# Interface substitutions in an antibody Fv against a Tepidanaerobacter helix-turn-helix domain protein

Target, a helix-turn-helix domain protein from Tepidanaerobacter: MNIGHRIKQIRIAKGLQGIQLAEKVGITNVYLSYLENGTKIPSIETLQKICDALGITLSEFFMDENANLPPEYQELIENVKVLSPKQLELLNEFLKTLRQ

Starting Fv: VH: QVQLVQSGAEVKKPGASVKVSCKAFRMIYPNSRIHWVRQAPGQGLEWVGWIRLDDGETNYAQKFQGRVTMTRDTSISTAYMELSRLRSDDTAVYYCARARVVFEDLNIWGQGTMVTVSS VL: DIQMTQSPSSVSASVGDRVTIACRASESTGMPANWYQQRPGKAPQLLIYAHPFLQSGVPSRFSGSGSGTDFTLTINSLQPEDFATYYCQQNYGDRATFGGGTKLEIK

A model of the two together, with the target as the first chain:
Amino acid sequence: MNIGHRIKQIRIAKGLQGIQLAEKVGITNVYLSYLENGTKIPSIETLQKICDALGITLSEFFMDENANLPPEYQELIENVKVLSPKQLELLNEFLKTLRQ
Amino acid sequence: QVQLVQSGAEVKKPGASVKVSCKAFRMIYPNSRIHWVRQAPGQGLEWVGWIRLDDGETNYAQKFQGRVTMTRDTSISTAYMELSRLRSDDTAVYYCARARVVFEDLNIWGQGTMVTVSS
Amino acid sequence: DIQMTQSPSSVSASVGDRVTIACRASESTGMPANWYQQRPGKAPQLLIYAHPFLQSGVPSRFSGSGSGTDFTLTINSLQPEDFATYYCQQNYGDRATFGGGTKLEIK
């Protein structure tokens, strides 16, 4: 998933101009442009603020309702839907410790 | 993948009511909206309204306000549309369609239910 | 509610042609348009969402564009399977509105 492209897709689907989303999030339009084109990657906190401004949850942001994932991965995605941004951050840090 | 399966064709007399069902197979997000869209023979698509599955919230097109009632049964993942005081110009195929939560597009459609209203 | 006016209501074209279908909203909402294809006797199918994005499996010869009140669907190098009826649609105020449809017929 290209995070910046997905931000732009959802923004357009919600009928928002870049400057309107940037104002709702509390960032500059230039910075949002860098996020959307992939020049910069948002922090989890920034991404949560973007999702709030878009009227979606962080879990909805990462869900692709047409994604062709194996069933066990789909179950995991459903289980994490209820997590807050902070809980997701902690989960990601935990998953990193399992890689060795 | 999600599939929407609708109830069978109905033949009704003017003044009657019809209730069409739309059952979702596989997972649909709880806050998904199921839209109802009808199409009279040889005509275009006409939006009737939607129901949100988790809380039962509805939004009806002005033309159908007062004649349409949408309900759902979350235990069987089924949405219903009831149209009352039928008249001949209600003859149409009635589709249900799922709106994606994020994009709000109608990306999955049921097969349609033919409702014929004749004297 | 807004109204969506689609033109032309029908168009005849040959395989290989370029076809453009127009859709106009009664007022500027800021919202994008969705496009659906309906083959005879079949349910509609999503073609383009939140223009310009193509639904999965839709060939690249289809494109959508527009802003303000004016939206277009373009089909480049028309194929036999593209002869169908096309509908634009917009969401505004939690309501959906369809255009009247454009029937694309083989010349």

The site has two parts. On a target helix, Gln9, Ile10, Ile12, Ala13 and Lys14 meet the light chain and the heavy-chain CDR-H3 loop. Nearby, a more acidic target stretch containing Glu60, Met63 and Glu65 meets CDR-H1 and CDR-H3. Numbering is sequential along each chain.

All structures and outcomes are computed rather than measured, with each effect drawn from a comparison of predicted interfaces. Each design is built on and compared with the template, the best design up to that point.

## 1. Heavy-chain M27R + light-chain P52E

Predicted affinity with M27R + P52E is improved, and this design becomes the template. Heavy-chain Met27 in CDR-H1 has no stable contact, whereas Arg27 rests against target Gln74. Light-chain position 52 stays unengaged, but its CDR-L2 neighbors His51 and Phe53 gain contacts with target Ile12 and His5, respectively. This comparison cannot apportion the benefit between the substitutions.

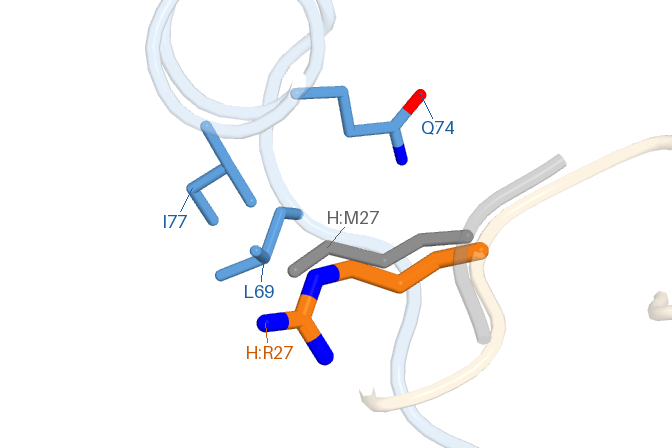
Heavy-chain M27R, with the old binder overlaid on the new pose, the old side chain gray, the new one orange, and target Leu69, Gln74 and Ile77 blue. These views use one predicted model apiece and draw its polar contacts as dashes; only those that persist from model to model count as bonds in the text.

## 2. Light-chain P32V

The Fv with P32V is a weaker predicted binder than the template, which is retained. Light-chain Pro32 in CDR-L1 lies against target Ile12 and Ala13, while valine reaches only Ala13. The recently gained contacts of light-chain His51 and Phe53 also disappear. Proline's compact ring probably fits this helix surface better and may steady the loop.

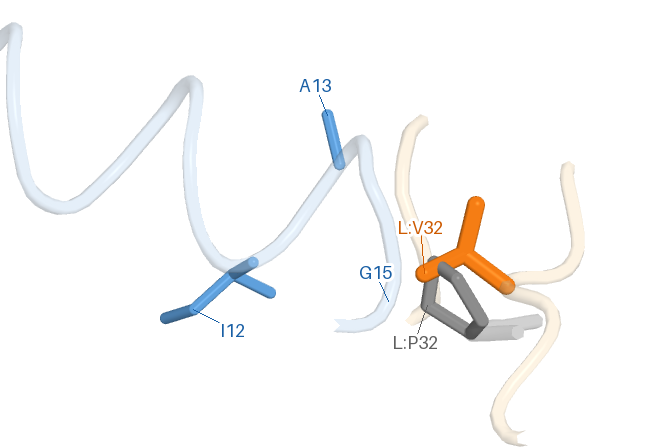
Light-chain P32V beside target Ile12, Ala13 and Gly15.

## 3. Light-chain P32L

P32L is predicted to be strongly detrimental to binding and is not kept. Proline's fit against target Ile12 and Ala13 gives way to a complex that cannot be modelled reliably. Together with the valine result, this suggests that the position needs proline's shape or backbone constraint more than added hydrophobic bulk.

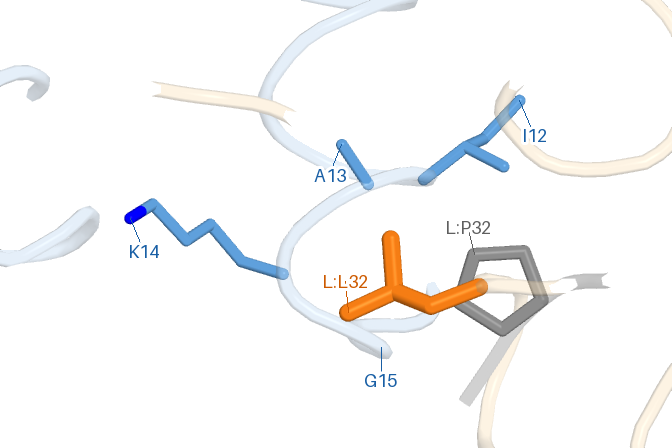
Light-chain P32L overlaid on the earlier pose, with target Ile12, Ala13, Lys14 and Gly15.

## 4. Light-chain F53L

Predicted affinity with F53L is severely compromised, so the template stands. Light-chain Phe53 spans target His5, Gln9 and Ile12, but leucine retains only Gln9. Light-chain Tyr49 also loses its hydrogen bond to target Gln9, and light-chain Ala50 leaves target Ala13. In this template, the broad aromatic ring may help seat CDR-L2 along the helix.

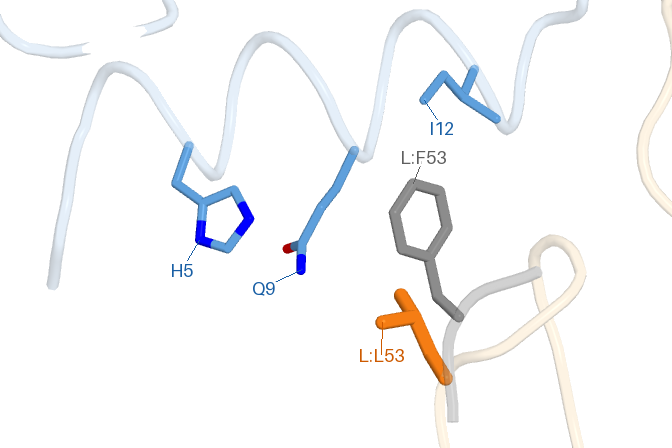
Light-chain F53L with target His5, Gln9 and Ile12.

## 5. Light-chain F53Q

The F53Q design is expected to bind more weakly than the template and is set aside. Glutamine touches and hydrogen-bonds to target Gln9 but gives up the ring's contacts with target His5 and Ile12. The new bond may explain why the penalty is smaller than with leucine.

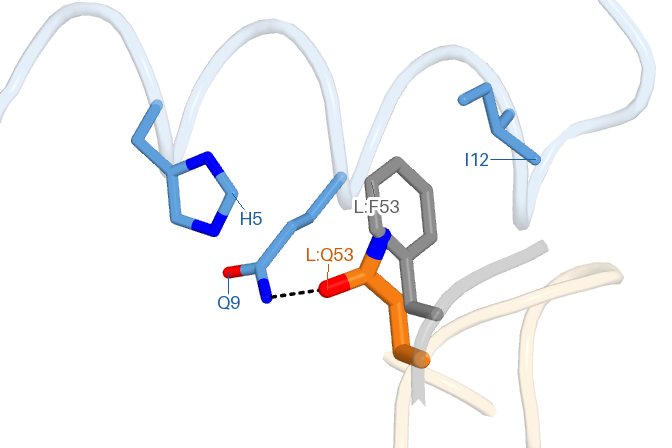
Light-chain F53Q with target His5, Gln9 and Ile12.

## 6. Light-chain Y49F

Y49F is predicted to benefit binding and is carried forward. Light-chain Tyr49, a framework residue, hydrogen-bonds to target Gln9, whereas phenylalanine lacks the hydroxyl and packs against the same residue. An interface hydrogen bond must repay the cost of removing water from its partners, and this one may contribute less than simple ring packing.

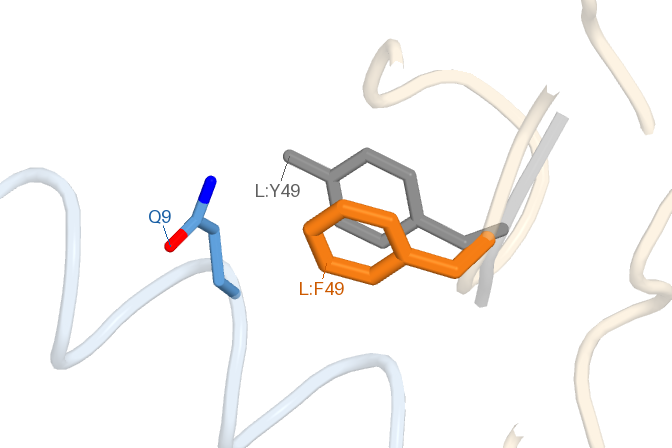
Light-chain Y49F beside target Gln9.

## 7. Heavy-chain F103L

Computed affinity improves with F103L, which joins the template. In CDR-H3, leucine keeps phenylalanine's contacts with target Gln9 and Ile10 and releases Ala13. Light-chain Glu52 now forms a salt bridge with target Lys8, and light-chain Phe53 trades target Ile12 for Lys8. Light-chain Met31 and Ala50 lose contact with target Lys14 and Ala13, respectively. The smaller side chain may let the Fv settle differently along the helix.

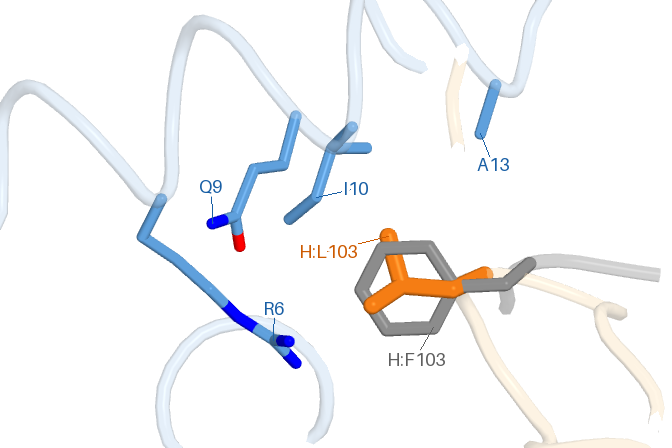
Heavy-chain F103L among target Arg6, Gln9, Ile10 and Ala13.

## 8. Heavy-chain R100L + light-chain F53V

The Fv with R100L + F53V is a far weaker predicted binder, and neither substitution is kept. In the template, heavy-chain Arg100 lies against target Glu65, and light-chain Phe53 covers target Lys8 and Gln9. The variant has no dependable placement on the target. Losing a positive charge by the acidic stretch, the ring on the helix, or both could be responsible.

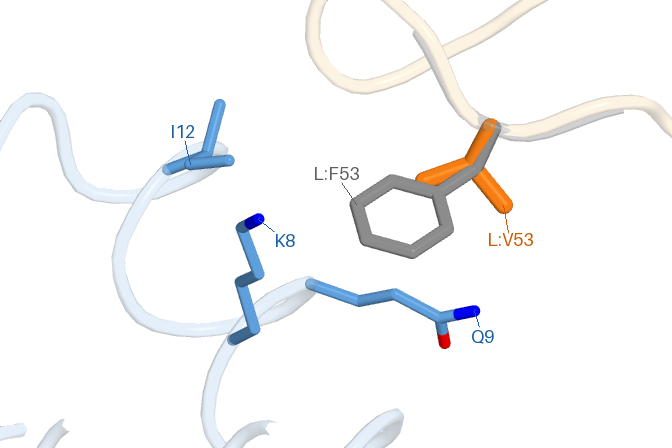
Light-chain F53V overlaid on the earlier pose, with target Lys8, Gln9 and Ile12.

## 9. Heavy-chain R27M

R27M is predicted to be neutral for binding, and the template keeps arginine. Heavy-chain Arg27 has no persistent contact in this template, and methionine only grazes target Leu69. Heavy-chain Arg26 gains hydrogen bonds to the Leu69 backbone, while heavy-chain Asn107 loses its bond to target Asn66 and some packing on target Glu65 disappears. These changes may offset one another, and Arg27 appears dispensable here.

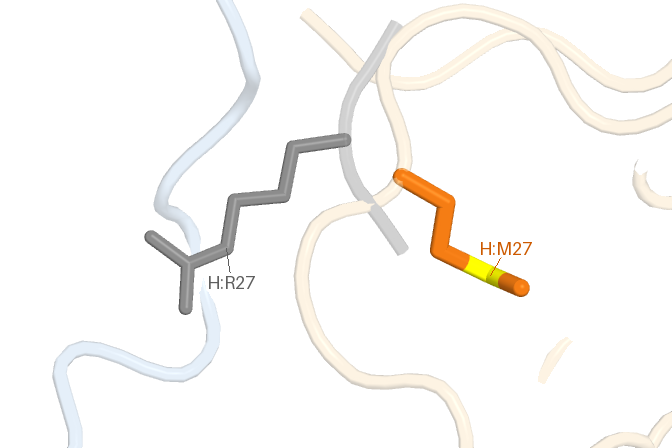
Heavy-chain R27M, with the old binder overlaid on the new pose and no target residue near enough to draw.

## 10. Heavy-chain L103V

Predicted affinity is compromised by L103V, so leucine stays. Heavy-chain Leu103 contacts target Gln9 and Ile10, whereas valine touches only Ala13. The shorter, beta-branched side chain probably cannot reach the surface that both leucine and phenylalanine cover.

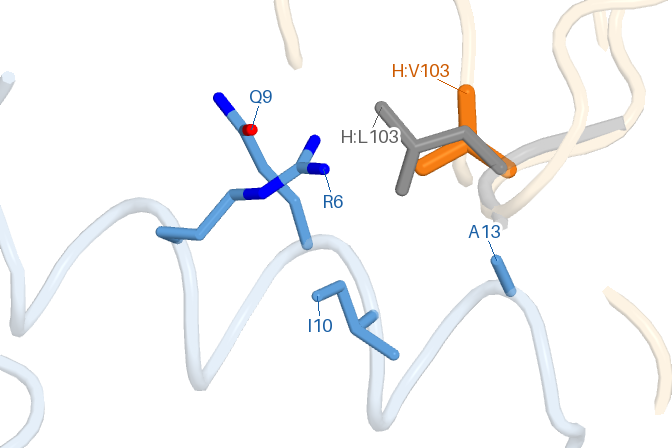
Heavy-chain L103V among target Arg6, Gln9, Ile10 and Ala13.

## 11. Heavy-chain R26H + light-chain Q55H

The R26H + Q55H design is comparable to the template in predicted binding and is not adopted. Neither arginine nor histidine at heavy-chain position 26 holds a contact. Light-chain Gln55 merely brushes target Asn66, and histidine loses that touch. Both positions appear peripheral.

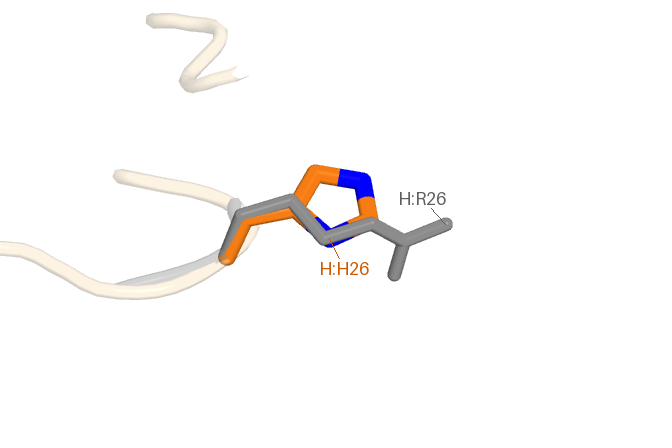
Heavy-chain R26H, with the old binder overlaid on the new pose and no target residue within drawing range.

## 12. Heavy-chain Y29R + L103V

Y29R + L103V is expected to be detrimental to binding, and the template is unchanged. Heavy-chain Arg29 preserves tyrosine's contacts with target Met63 and Glu65. Heavy-chain Val103 again exchanges target Gln9 and Ile10 for Ala13. Since L103V is unfavorable alone, it could account for the decline, and Y29R does not rescue it.

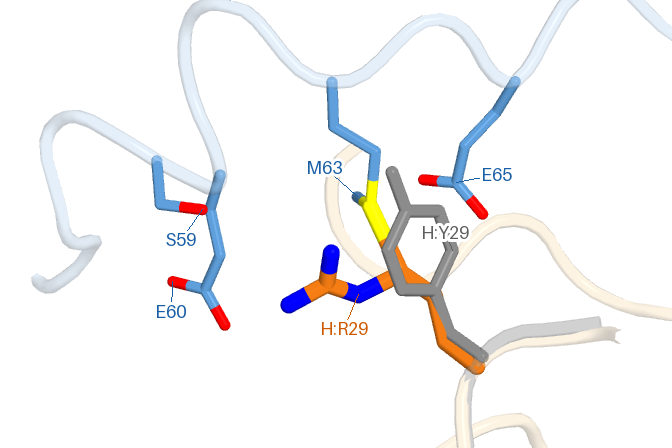
Heavy-chain Y29R, with the old binder overlaid on the new pose, beside target Ser59, Glu60, Met63 and Glu65.

## 13. Heavy-chain N31K + light-chain H51N

Modelled affinity improves with N31K + H51N, and both enter the template. Heavy-chain position 31 only skims target Glu60 as either asparagine or lysine. Light-chain His51 rests on target Ile12, which asparagine hardly reaches. The contacts do not explain the gain. Longer-range attraction between lysine and the acidic stretch is possible, but neither substitution is tested alone.

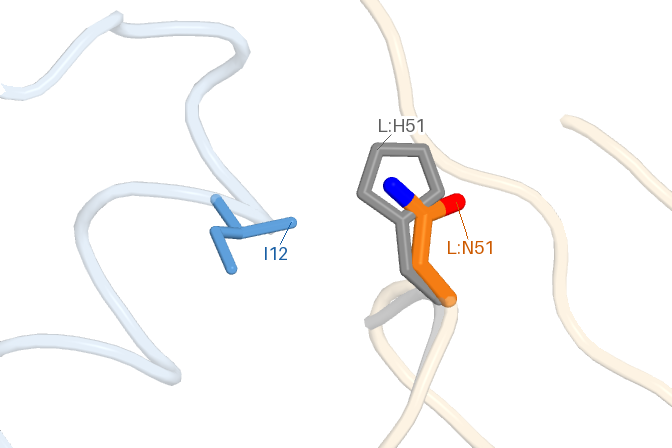
Light-chain H51N, with the old binder overlaid on the new pose, beside target Ile12.

## 14. Heavy-chain R26F + K31R

The Fv with R26F + K31R is predicted to bind about as well as the template, which is retained. Heavy-chain Phe26 meets target Ala67, where arginine has no lasting contact, and heavy-chain Arg31 loses lysine's marginal touch on target Glu60. Heavy-chain Tyr29 also gains a hydrogen bond to the backbone of target Asp64. These added contacts bring no net advantage.

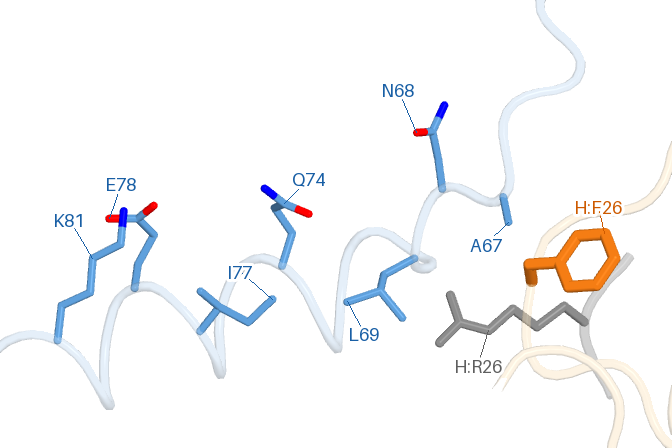
Heavy-chain R26F with target residues including Ala67, Asn68 and Leu69.

## 15. Heavy-chain R26I + light-chain G30P

R26I + G30P is expected to be neutral for binding and is not carried forward. Heavy-chain position 26 remains unengaged, while light-chain Pro30 makes fuller contact with target Gly15 than glycine does. Target Glu65 loses its salt bridge with heavy-chain Arg98 but gains a hydrogen bond with the backbone of heavy-chain Val102, possibly an even exchange.

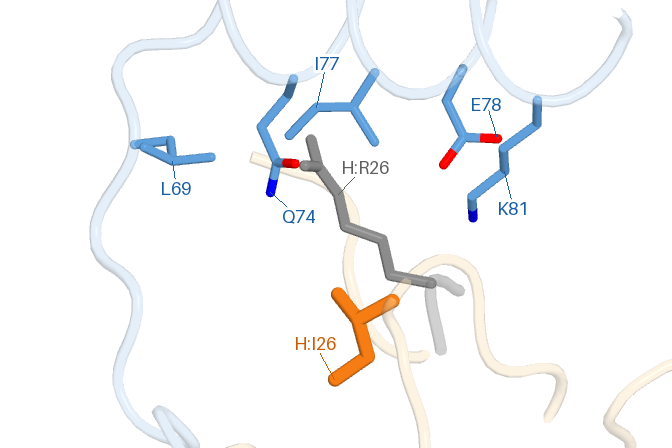
Heavy-chain R26I with target Leu69, Gln74, Ile77, Glu78 and Lys81.

## 16. Heavy-chain R26Y + light-chain F53S

Predicted affinity is essentially unaltered by R26Y + F53S, and the template stands. Heavy-chain Tyr26 replaces an unengaged arginine and just reaches target Asn68. Light-chain Ser53 loses the ring's contact with target Lys8 but touches and hydrogen-bonds to Gln9. Target Glu65 switches partners as in design 15.

This tolerance contrasts with the earlier replacements of light-chain Phe53. The ring may matter less in this template, or the paired substitution may compensate, so an aromatic residue is not an absolute requirement.

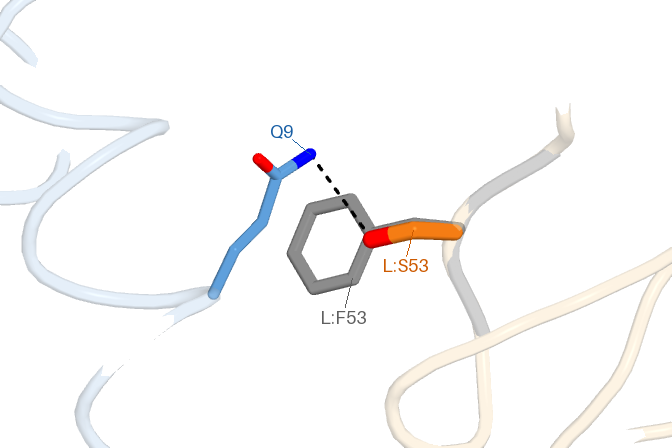
Light-chain F53S, with the old binder overlaid on the new pose, beside target Gln9.

## 17. Heavy-chain L103R + light-chain E52D

The L103R + E52D design is a much weaker predicted binder and is discarded. Heavy-chain Arg103 hydrogen-bonds to target Gln9, but it loses leucine's contact with Ile10 and brings a positive charge against target Arg6. Light-chain Asp52, one methylene shorter than glutamate, no longer bridges to target Lys8. Charge repulsion, lost hydrophobic packing and the broken salt bridge are all plausible contributors.

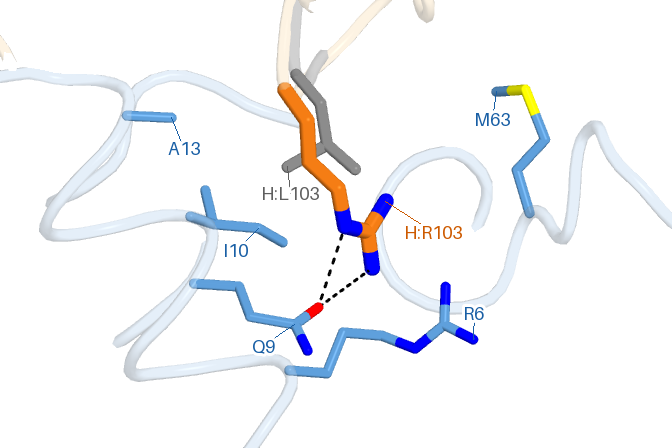
Heavy-chain L103R among target Arg6, Gln9, Ile10, Ala13 and Met63.

## 18. Heavy-chain V101H + light-chain A50M

V101H + A50M is predicted to be highly detrimental to binding and is not kept. Heavy-chain Val101 packs against target Glu65 and hydrogen-bonds to it through the backbone. Histidine instead engages target Glu60, which heavy-chain Val102 no longer touches. Light-chain Met50 contacts target Gln9 and Ala13 in place of alanine's partner, Ile12. Either larger side chain could be disturbing a close fit.

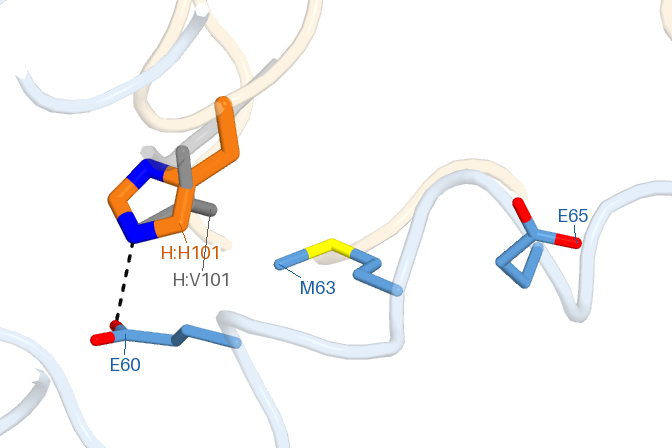
Heavy-chain V101H with target Glu60, Met63 and Glu65.

## The best design and what the target favors

Design 13 ranks best overall, with a confidently modelled interface and far better predicted binding than the starting Fv. It carries heavy-chain M27R + N31K + F103L and light-chain Y49F + H51N + P52E.

Final Fv: VH: QVQLVQSGAEVKKPGASVKVSCKAFRRIYPKSRIHWVRQAPGQGLEWVGWIRLDDGETNYAQKFQGRVTMTRDTSISTAYMELSRLRSDDTAVYYCARARVVLEDLNIWGQGTMVTVSS VL: DIQMTQSPSSVSASVGDRVTIACRASESTGMPANWYQQRPGKAPQLLIFANEFLQSGVPSRFSGSGSGTDFTLTINSLQPEDFATYYCQQNYGDRATFGGGTKLEIK

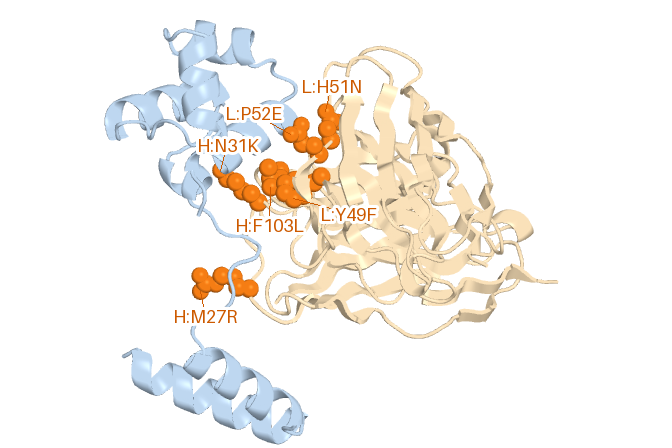
The whole final complex, with the target pale blue, the binder pale orange, and side chains that differ from the start as orange spheres.

Along the target helix, the predictions favor nonpolar side chains of closely matched size. Leucine at heavy-chain position 103 covers target Gln9 and Ile10, outperforming both phenylalanine and valine. Light-chain Pro32 fits target Ile12 and Ala13, and phenylalanine is preferred to tyrosine at light-chain position 49, against target Gln9. Phenylalanine is the best-supported choice at light-chain position 53, although serine is tolerated in one pairing. Beside it, light-chain Glu52 supplies a negative charge that reaches target Lys8.

At the acidic stretch, the favored design surrounds target Glu65 with heavy-chain Arg98, Arg100 and Val101. Heavy-chain Val102 links target Ile10 and Glu60, while heavy-chain Tyr29 and Asn107 engage target Met63 and Asn66. Support for these residues comes from modelled contacts and, for some, paired substitutions, so their individual importance is less certain.

The predictions argue against valine or leucine at light-chain position 32, leucine or glutamine at light-chain position 53, and valine at heavy-chain position 103. Paired substitutions also caution against positive charge beside target Arg6, shortening light-chain Glu52, and added bulk at heavy-chain position 101 or light-chain position 50. Heavy-chain positions 26 and 27 tolerate the alternatives tried, with little change in predicted binding.